Q: A phenylalanine stands out among the alanines and glutamates on one helix of the target, a bacterial polymerase nucleotidyl transferase domain-containing protein.

The target sequence is: MAIQAFILEQREALAELCRRAHARRLDVFGSAVRDDFSEASSDLDFLVELEAAQPADYAEHYFVLKEGLEQLFHRPVDLLTQAALKNPYLRSQVEAERKTVYVA

The starting design, an 84-residue minibinder, is: NSVYLSYKSFLKMLSEVEQSPNVKTPSDLLKIMSKYLPIEDIIAIFKTILNYLERKGKKKSDKEAVEEIKKILKELEEKKKKQQ

Modelled complex:
């Protein structure tokens, strides 16, 4: 499995966005790392580890990142947090596919 | 310390929201947040969601959520004032 080239071409923009959103790590998974990606119709799936001192800061950081990713890639983004991995079925699927695109 | 315990409680709240297929409306979200967060944090979170949806929400359901969040915020702000 390999990350789609159009995502890798934006690595510097991704890093700037992640710093602004206070992300410690951003991974891509789903069709963007599989052979079944459709440029016409596929959403992007990301997993983020965010930093925040308080719940309201966490929410702000989440939406800064989500909106920034949608603007950068011009398509809907499904942005999951580490809390989603408490679901063992989703964790197993995500862990098999995830590829890191940013680490702080 | 208390910051770590508050953050751990917040992560439990997020886990419940993300694992609950029945969280479809702002009122559903409020019920879960009320288990874990004080009123000040709930107000701030809903203000953040409202700001996002007013700028980006295109679906009919997003617009309905905007109106419901406005009502929730009004009620929460009034409740907070009475506690003073």
């Amino acid at each position: 499995m390999a990350i789609q080239a159009f995502i890798l071409e934006q690595r510097e923009a991704l890093a700037e966005l992640c710093r602004r959103a206070h992300a410690r790590r951003l991974d891509v998974f789903g069709s963007a790392v599989r052979d079944d990606f459709s440029e016409a119709s596929s959403d992007l799936d990301f997993l983020v580890e965010l930093e925040a001192a308080q719940p309201a800061d966490y929410a702000e950081h989440y939406f800064v990142l989500k909106e920034g990713l949608e603007q950068l890639f011009h398509r809907p983004v499904d942005l999951l947090t580490q809390a989603a991995l408490k679901n063992p079925y989703l964790r197993s699927q995500v862990e098999a596919e995830r590829k890191t695109v940013y680490v702080a | 310390n208390s910051v770590y315990l508050s953050y751990k409680s917040f992560l439990k709240m997020l886990s419940e929201v993300e694992q609950s297929p029945n969280v479809k409306t702002p009122s559903d979200l409020l019920k879960i947040m009320s288990k874990y967060l004080p009123i000040e944090d709930i107000i701030a979170i809903f203000k953040t969601i409202l700001n996002y949806l007013e700028r980006k929400g295109k679906k009919k359901s997003d617009k309905e959520a905007v109106e419901e969040i406005k009502k929730i915020l009004k009620e929460l702000e009034e409740k907070k004032k009475k506690q003073q």

What kind of evidence is there?

A: All structures and binding outcomes here are computed predictions, and none is measured.

Q: Does the binder mutation S15->E raise binding?

A: It doesn't; predicted binding is flat. It adds a negative charge to helix 1, but neither version has a reliable placement on the target, so there are no contacts to compare. The starting design stays.

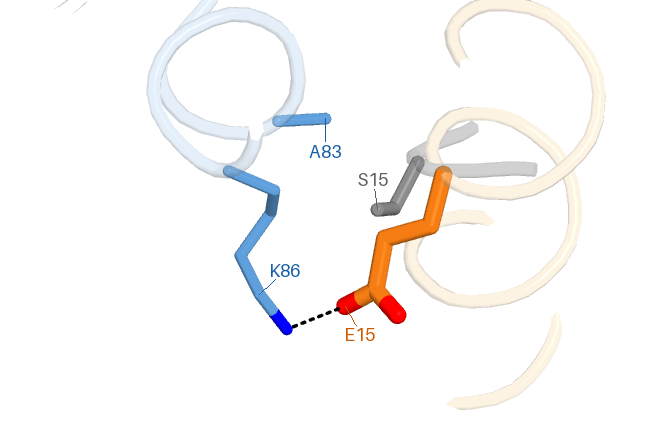
S15->E is shown with target A83 and K86, with the old side chain gray, the new one orange and target residues blue. Only one of the repeated predictions is pictured each time, with dashes for its possible hydrogen bonds; some don't hold up in repeat predictions, and the text doesn't count them.

Q: How does D41->E/T48->I/I49->F/K58->L bind compared with the starting design?

A: About equally, by prediction. Helix 3 gets a longer acid and two more hydrophobic side chains, and a loop loses a lysine. The binder still finds no clear position on the target, and none of these is kept.

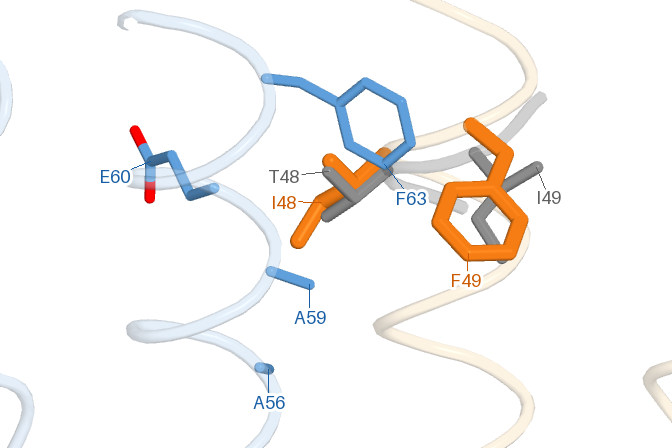
T48->I and I49->F are shown with target A56, A59, E60 and F63.

Q: I'm thinking about S15->E/Q19->N/E54->K/K56->Q. Worth it?

A: Probably, yes. A gain in binding is predicted, and the binder now has a defined placement. On helix 1, E15 rests against target K86, and N19 hydrogen-bonds to the backbone of target A83 and N87. On helix 3, Q56 lies against target E67 and hydrogen-bonds to it, while K54 makes no lasting contact.

Amide side chains can donate hydrogen bonds to backbone carbonyls and to acids, which may suit both patches. Still, no single mutation can take the credit, and S15->E alone is neutral. All four carry forward as the best design so far.

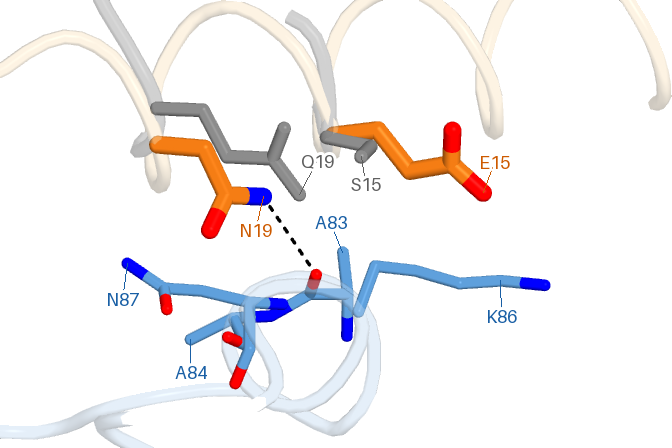
Q19->N and S15->E are shown with target A83, A84, K86 and N87.

Q: Would Y52->E disrupt binding?

A: Yes, predicted binding falls sharply. Y52, on binder helix 3, lies against target F63, K66 and E67 and hydrogen-bonds to E70. With glutamate, the binder has no reliable placement. Losing the tyrosine's packing and hydrogen bond probably matters, and a negative charge near target E67 and E70 may add repulsion. Y52 stays.

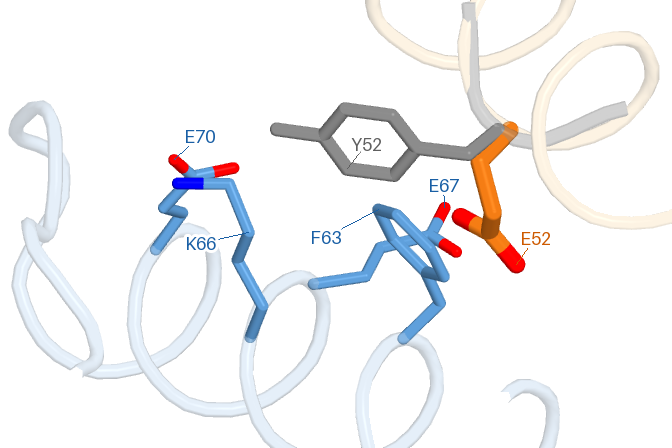
Y52->E is laid onto the earlier design's pose, beside target F63, K66, E67 and E70.

Q: Which binds more tightly, the V17->I variant or the best design so far?

A: The variant is predicted to. Neither side chain at this helix 1 position keeps in touch with the target, so contacts don't explain the gain. The larger isoleucine may improve the binder's own packing. I17 is kept.

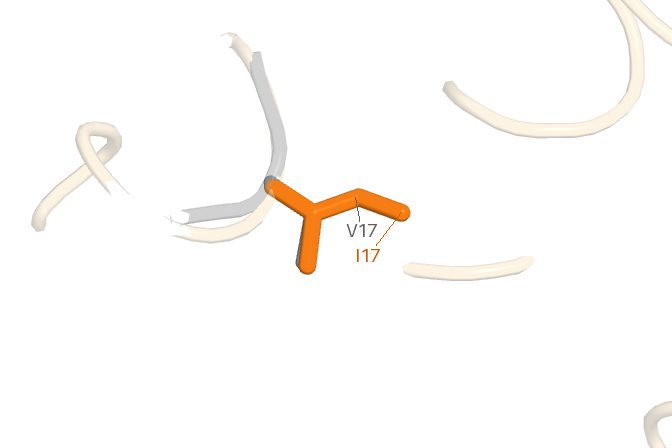
V17->I is shown with no target residue close enough to draw.

Q: Does E15->N/E18->D/D41->K/Y52->W raise binding?

A: It doesn't; it greatly lowers predicted binding, and no clear bound arrangement remains. Beforehand, binder E18 on helix 1 sits against target T81 and A84, hydrogen-bonding to their backbone and to the T81 side chain. The shorter aspartate may not reach, and tryptophan may not fit where Y52 does. Binder E15 also meets target K86, while D41 only grazes target P55 and A56. The effects can't be separated, and all four are dropped.

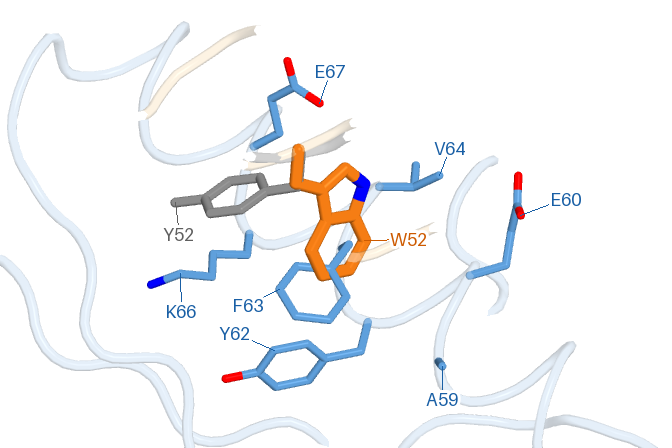
Y52->W is laid onto the earlier design's pose, with target residues including F63, K66 and E67.

Q: Describe how F10->L/L11->P/I45->V/I49->F binds compared with the best design so far.

A: It is predicted to bind more weakly, and its placement becomes uncertain. Before the change, binder F10 rests on target P55 and Y58, and L11 brushes target A83. From helix 3, I45 covers target P55 and A59, and I49 meets target F63. Smaller side chains at 10 and 45 may loosen this hydrophobic fit, and proline may distort helix 1, but the round isolates neither idea. Nothing is kept.

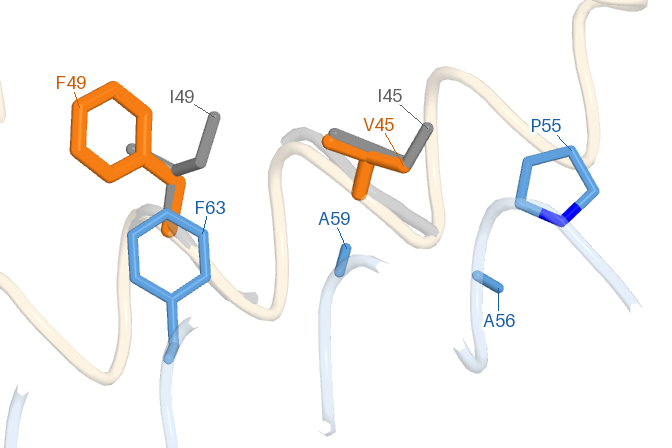
I45->V and I49->F are shown with target P55, A56, A59 and F63.

Q: Is L5->G/E18->L/N22->D/Q56->K worth making?

A: Probably not; binding is predicted to fall steeply, leaving no dependable placement. Leucine's side chain cannot make the hydrogen bonds of binder E18 to target T81 and A84. The set also replaces binder Q56, which hydrogen-bonds to target E67, and loop residues L5 and N22, which have no regular target partner. Losing E18 is a plausible but unproven cause. The set is discarded.

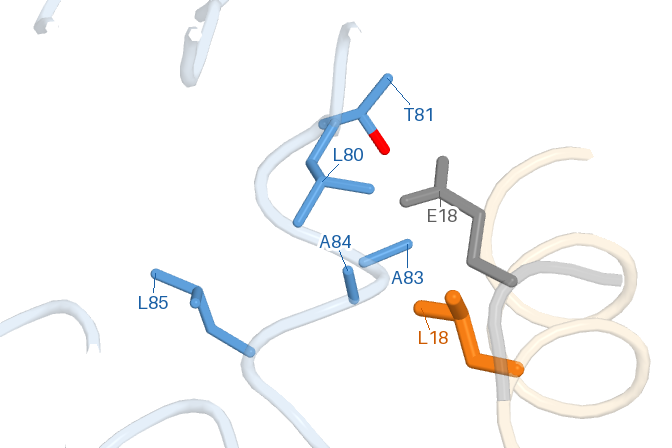
E18->L is laid onto the earlier design's pose, with target residues including T81, A83 and A84.

Q: Would I49->M disrupt binding?

A: No, modelled binding looks undisturbed. Both side chains reach from helix 3 to target F63, which suggests that either nonpolar chain can cover this part of the ring. With no gain, I49 stays.

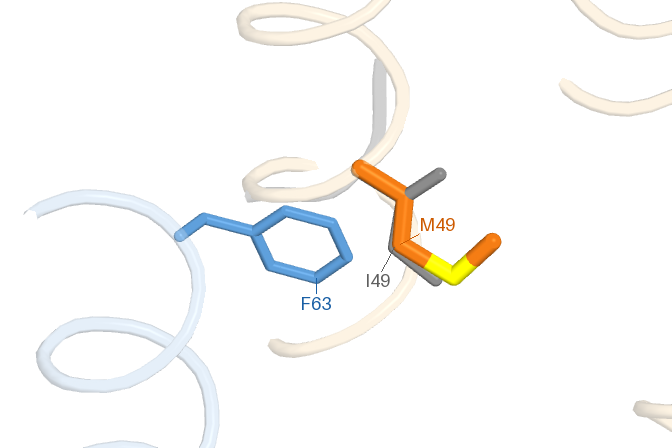
I49->M is shown with target F63.

Q: Compare F10->W/N19->W/D41->T/Y52->L with the best design so far: which binds more tightly?

A: The best design so far, by a wide predicted margin. The variant has no settled position. Bulky tryptophans replace binder F10, against target P55 and Y58, and binder N19, hydrogen-bonded to the target A83 backbone. Leucine lacks the ring and hydroxyl that Y52 offers target F63 and E70, and binder D41, skimming target P55 and A56, changes too. Any of these could contribute, and none is kept.

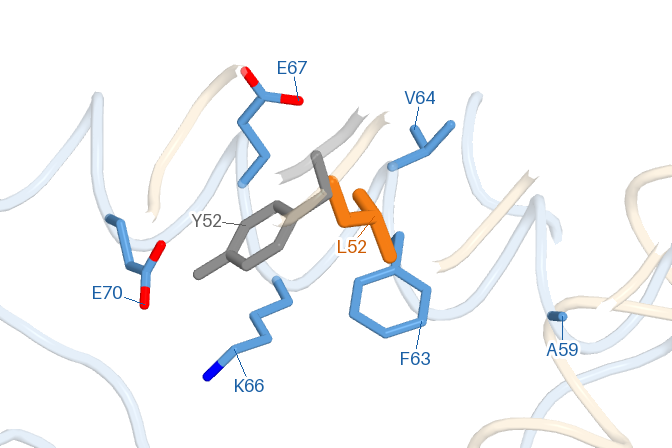
Y52->L is laid onto the earlier design's pose, with target residues including F63, E67 and E70.

Q: Say whether R55->H raises binding.

A: It doesn't; it lowers predicted binding. R55, on binder helix 3, lies along target E67 and forms a salt bridge with it, whereas histidine hardly reaches it. Histidine is shorter and mostly uncharged, so the lost charge pairing is the likely cause. R55 stays.

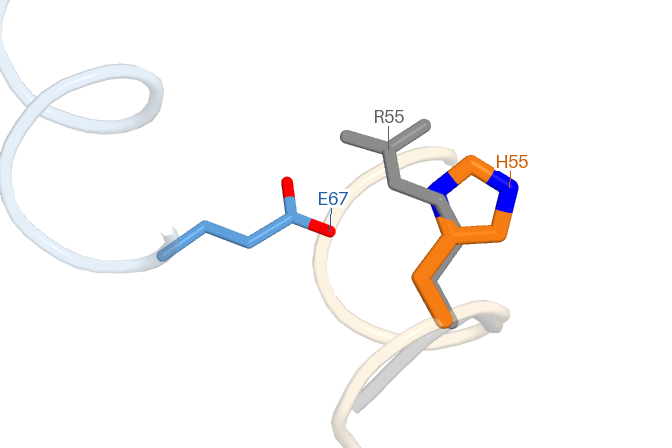
R55->H is shown with target E67.

Q: How does the K8->P variant bind relative to the best design so far?

A: It is predicted to bind much more tightly. Neither residue at this loop position holds a target contact, but elsewhere binder V3 gains a backbone-to-backbone hydrogen bond with target A52 and settles against A52 and A53. Proline restricts the backbone, so it may steer the binder's N-terminal loop toward the target. P8 is kept.

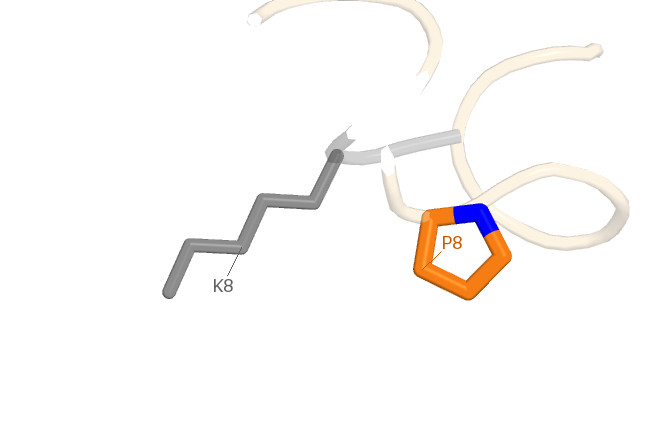
K8->P is shown with no target residue near enough to draw.

Q: What about N1->M? Worth it?

A: Not for binding; no change is expected. At the tip of that loop, either residue only brushes target A52 and A53, apparently too lightly for a hydrophobic side chain to help. N1 stays.

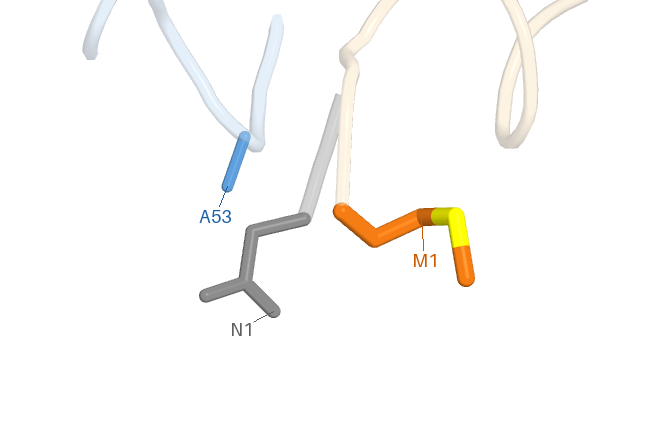
N1->M is shown with target A53.

Q: Would N1->S disrupt binding?

A: No, predicted binding is about the same. The smaller serine skims target E51 as well as A52 and A53, but all these contacts are marginal. The position seems tolerant, and N1 remains.

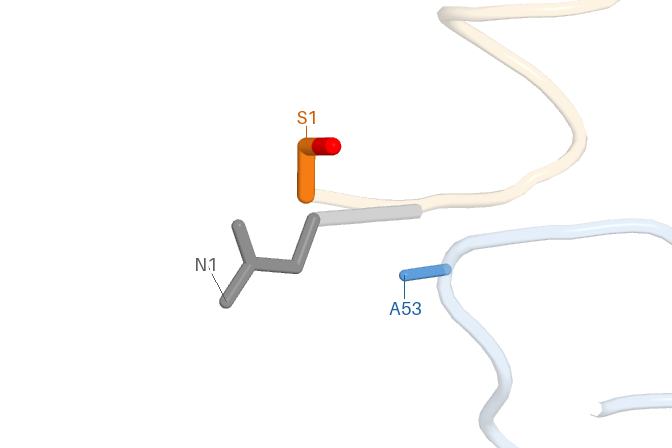
N1->S is shown with target A53.

Q: Which binds more tightly, D41->R or the best design so far?

A: The best design so far is predicted to, by a lot. Binder D41, on helix 3, now sits against target P55, and with arginine the binder has no reliable placement. That contact alone doesn't explain so large a loss. The spot may need aspartate's particular size or charge, which would fit the losing sets containing lysine or threonine here. D41 stays.

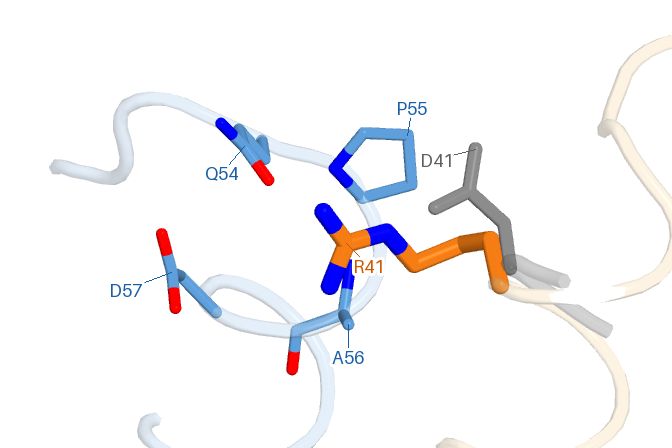
D41->R is laid onto the earlier design's pose, beside target Q54, P55, A56 and D57.

Q: Does P8->E/E15->V/I17->V/N19->Q raise binding?

A: It doesn't; predicted binding drops heavily, and the bound arrangement is no longer clear. The set removes binder P8 and I17, each a predicted gain on its own. It also replaces E15, which touches target A83 and forms a salt bridge with target K86 that valine cannot make. And it lengthens N19, which hydrogen-bonds to the target A83 backbone and leans on target A84. Several losses may add up, and nothing is kept.

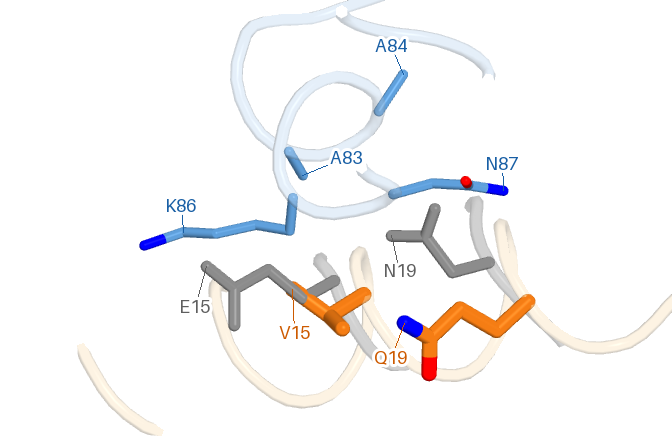
E15->V and N19->Q are shown with target A83, A84, K86 and N87.

Q: Describe how Y7->L binds compared with the best design so far.

A: Much more weakly, by prediction. Both side chains reach from the binder's loop to target P55. With leucine, however, binder V3 loses its backbone hydrogen bond to target A52 and its contact with target Q54 and P55. The tyrosine may hold the loop in a shape that lets V3 dock. Y7 stays.

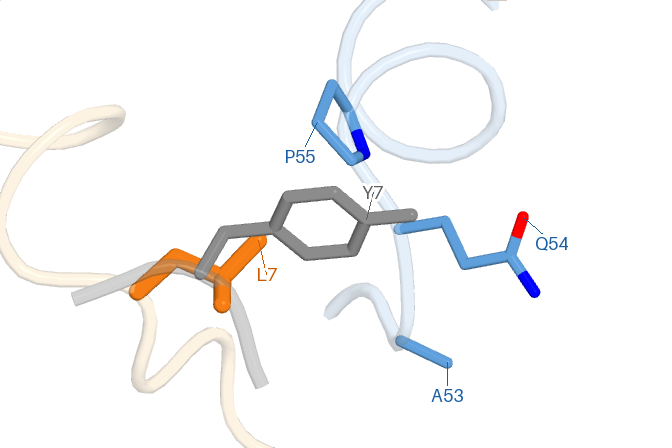
Y7->L is shown with target A53, Q54 and P55.

Q: Which design is best overall?

A: The one carrying K8->P/S15->E/V17->I/Q19->N/E54->K/K56->Q. It is predicted to bind far better than the start, with a confidently modelled interface.

Its sequence is: NSVYLSYPSFLKMLEEIENSPNVKTPSDLLKIMSKYLPIEDIIAIFKTILNYLKRQGKKKSDKEAVEEIKKILKELEEKKKKQQ

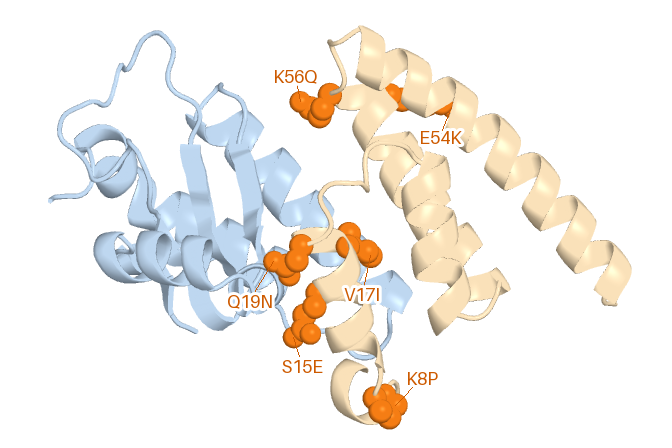
The whole final complex is shown with the target pale blue, the binder pale orange and side chains that differ from the start as orange spheres.

Q: So what does this target want from a binder?

A: The predictions favor a hydrophobic center with polar partners around it. Binder Y7, F10, L14, L37 and I45 cover the target patch of P55, Y58 and A59. Binder T48, I49 and Y52 surround target F63, with methionine tolerated at 49 and the tyrosine also hydrogen-bonding to target E70.

Target E67 is best matched by binder R55, with the amide of Q56 alongside. The target stretch from T81 to K86 takes glutamates at binder 15 and 18 and asparagine at 19, although support for these three and Q56 comes from contacts and combined mutations. Away from direct contact, the predictions favor binder I17 and P8, the latter accompanied by V3 pairing with the target backbone at A52.

They disfavor glutamate at binder 52, arginine at 41, histidine at 55 and leucine at 7. That leucine shows why the whole interface needs checking: a mutation can keep its own contact and still cost a neighbor its hold.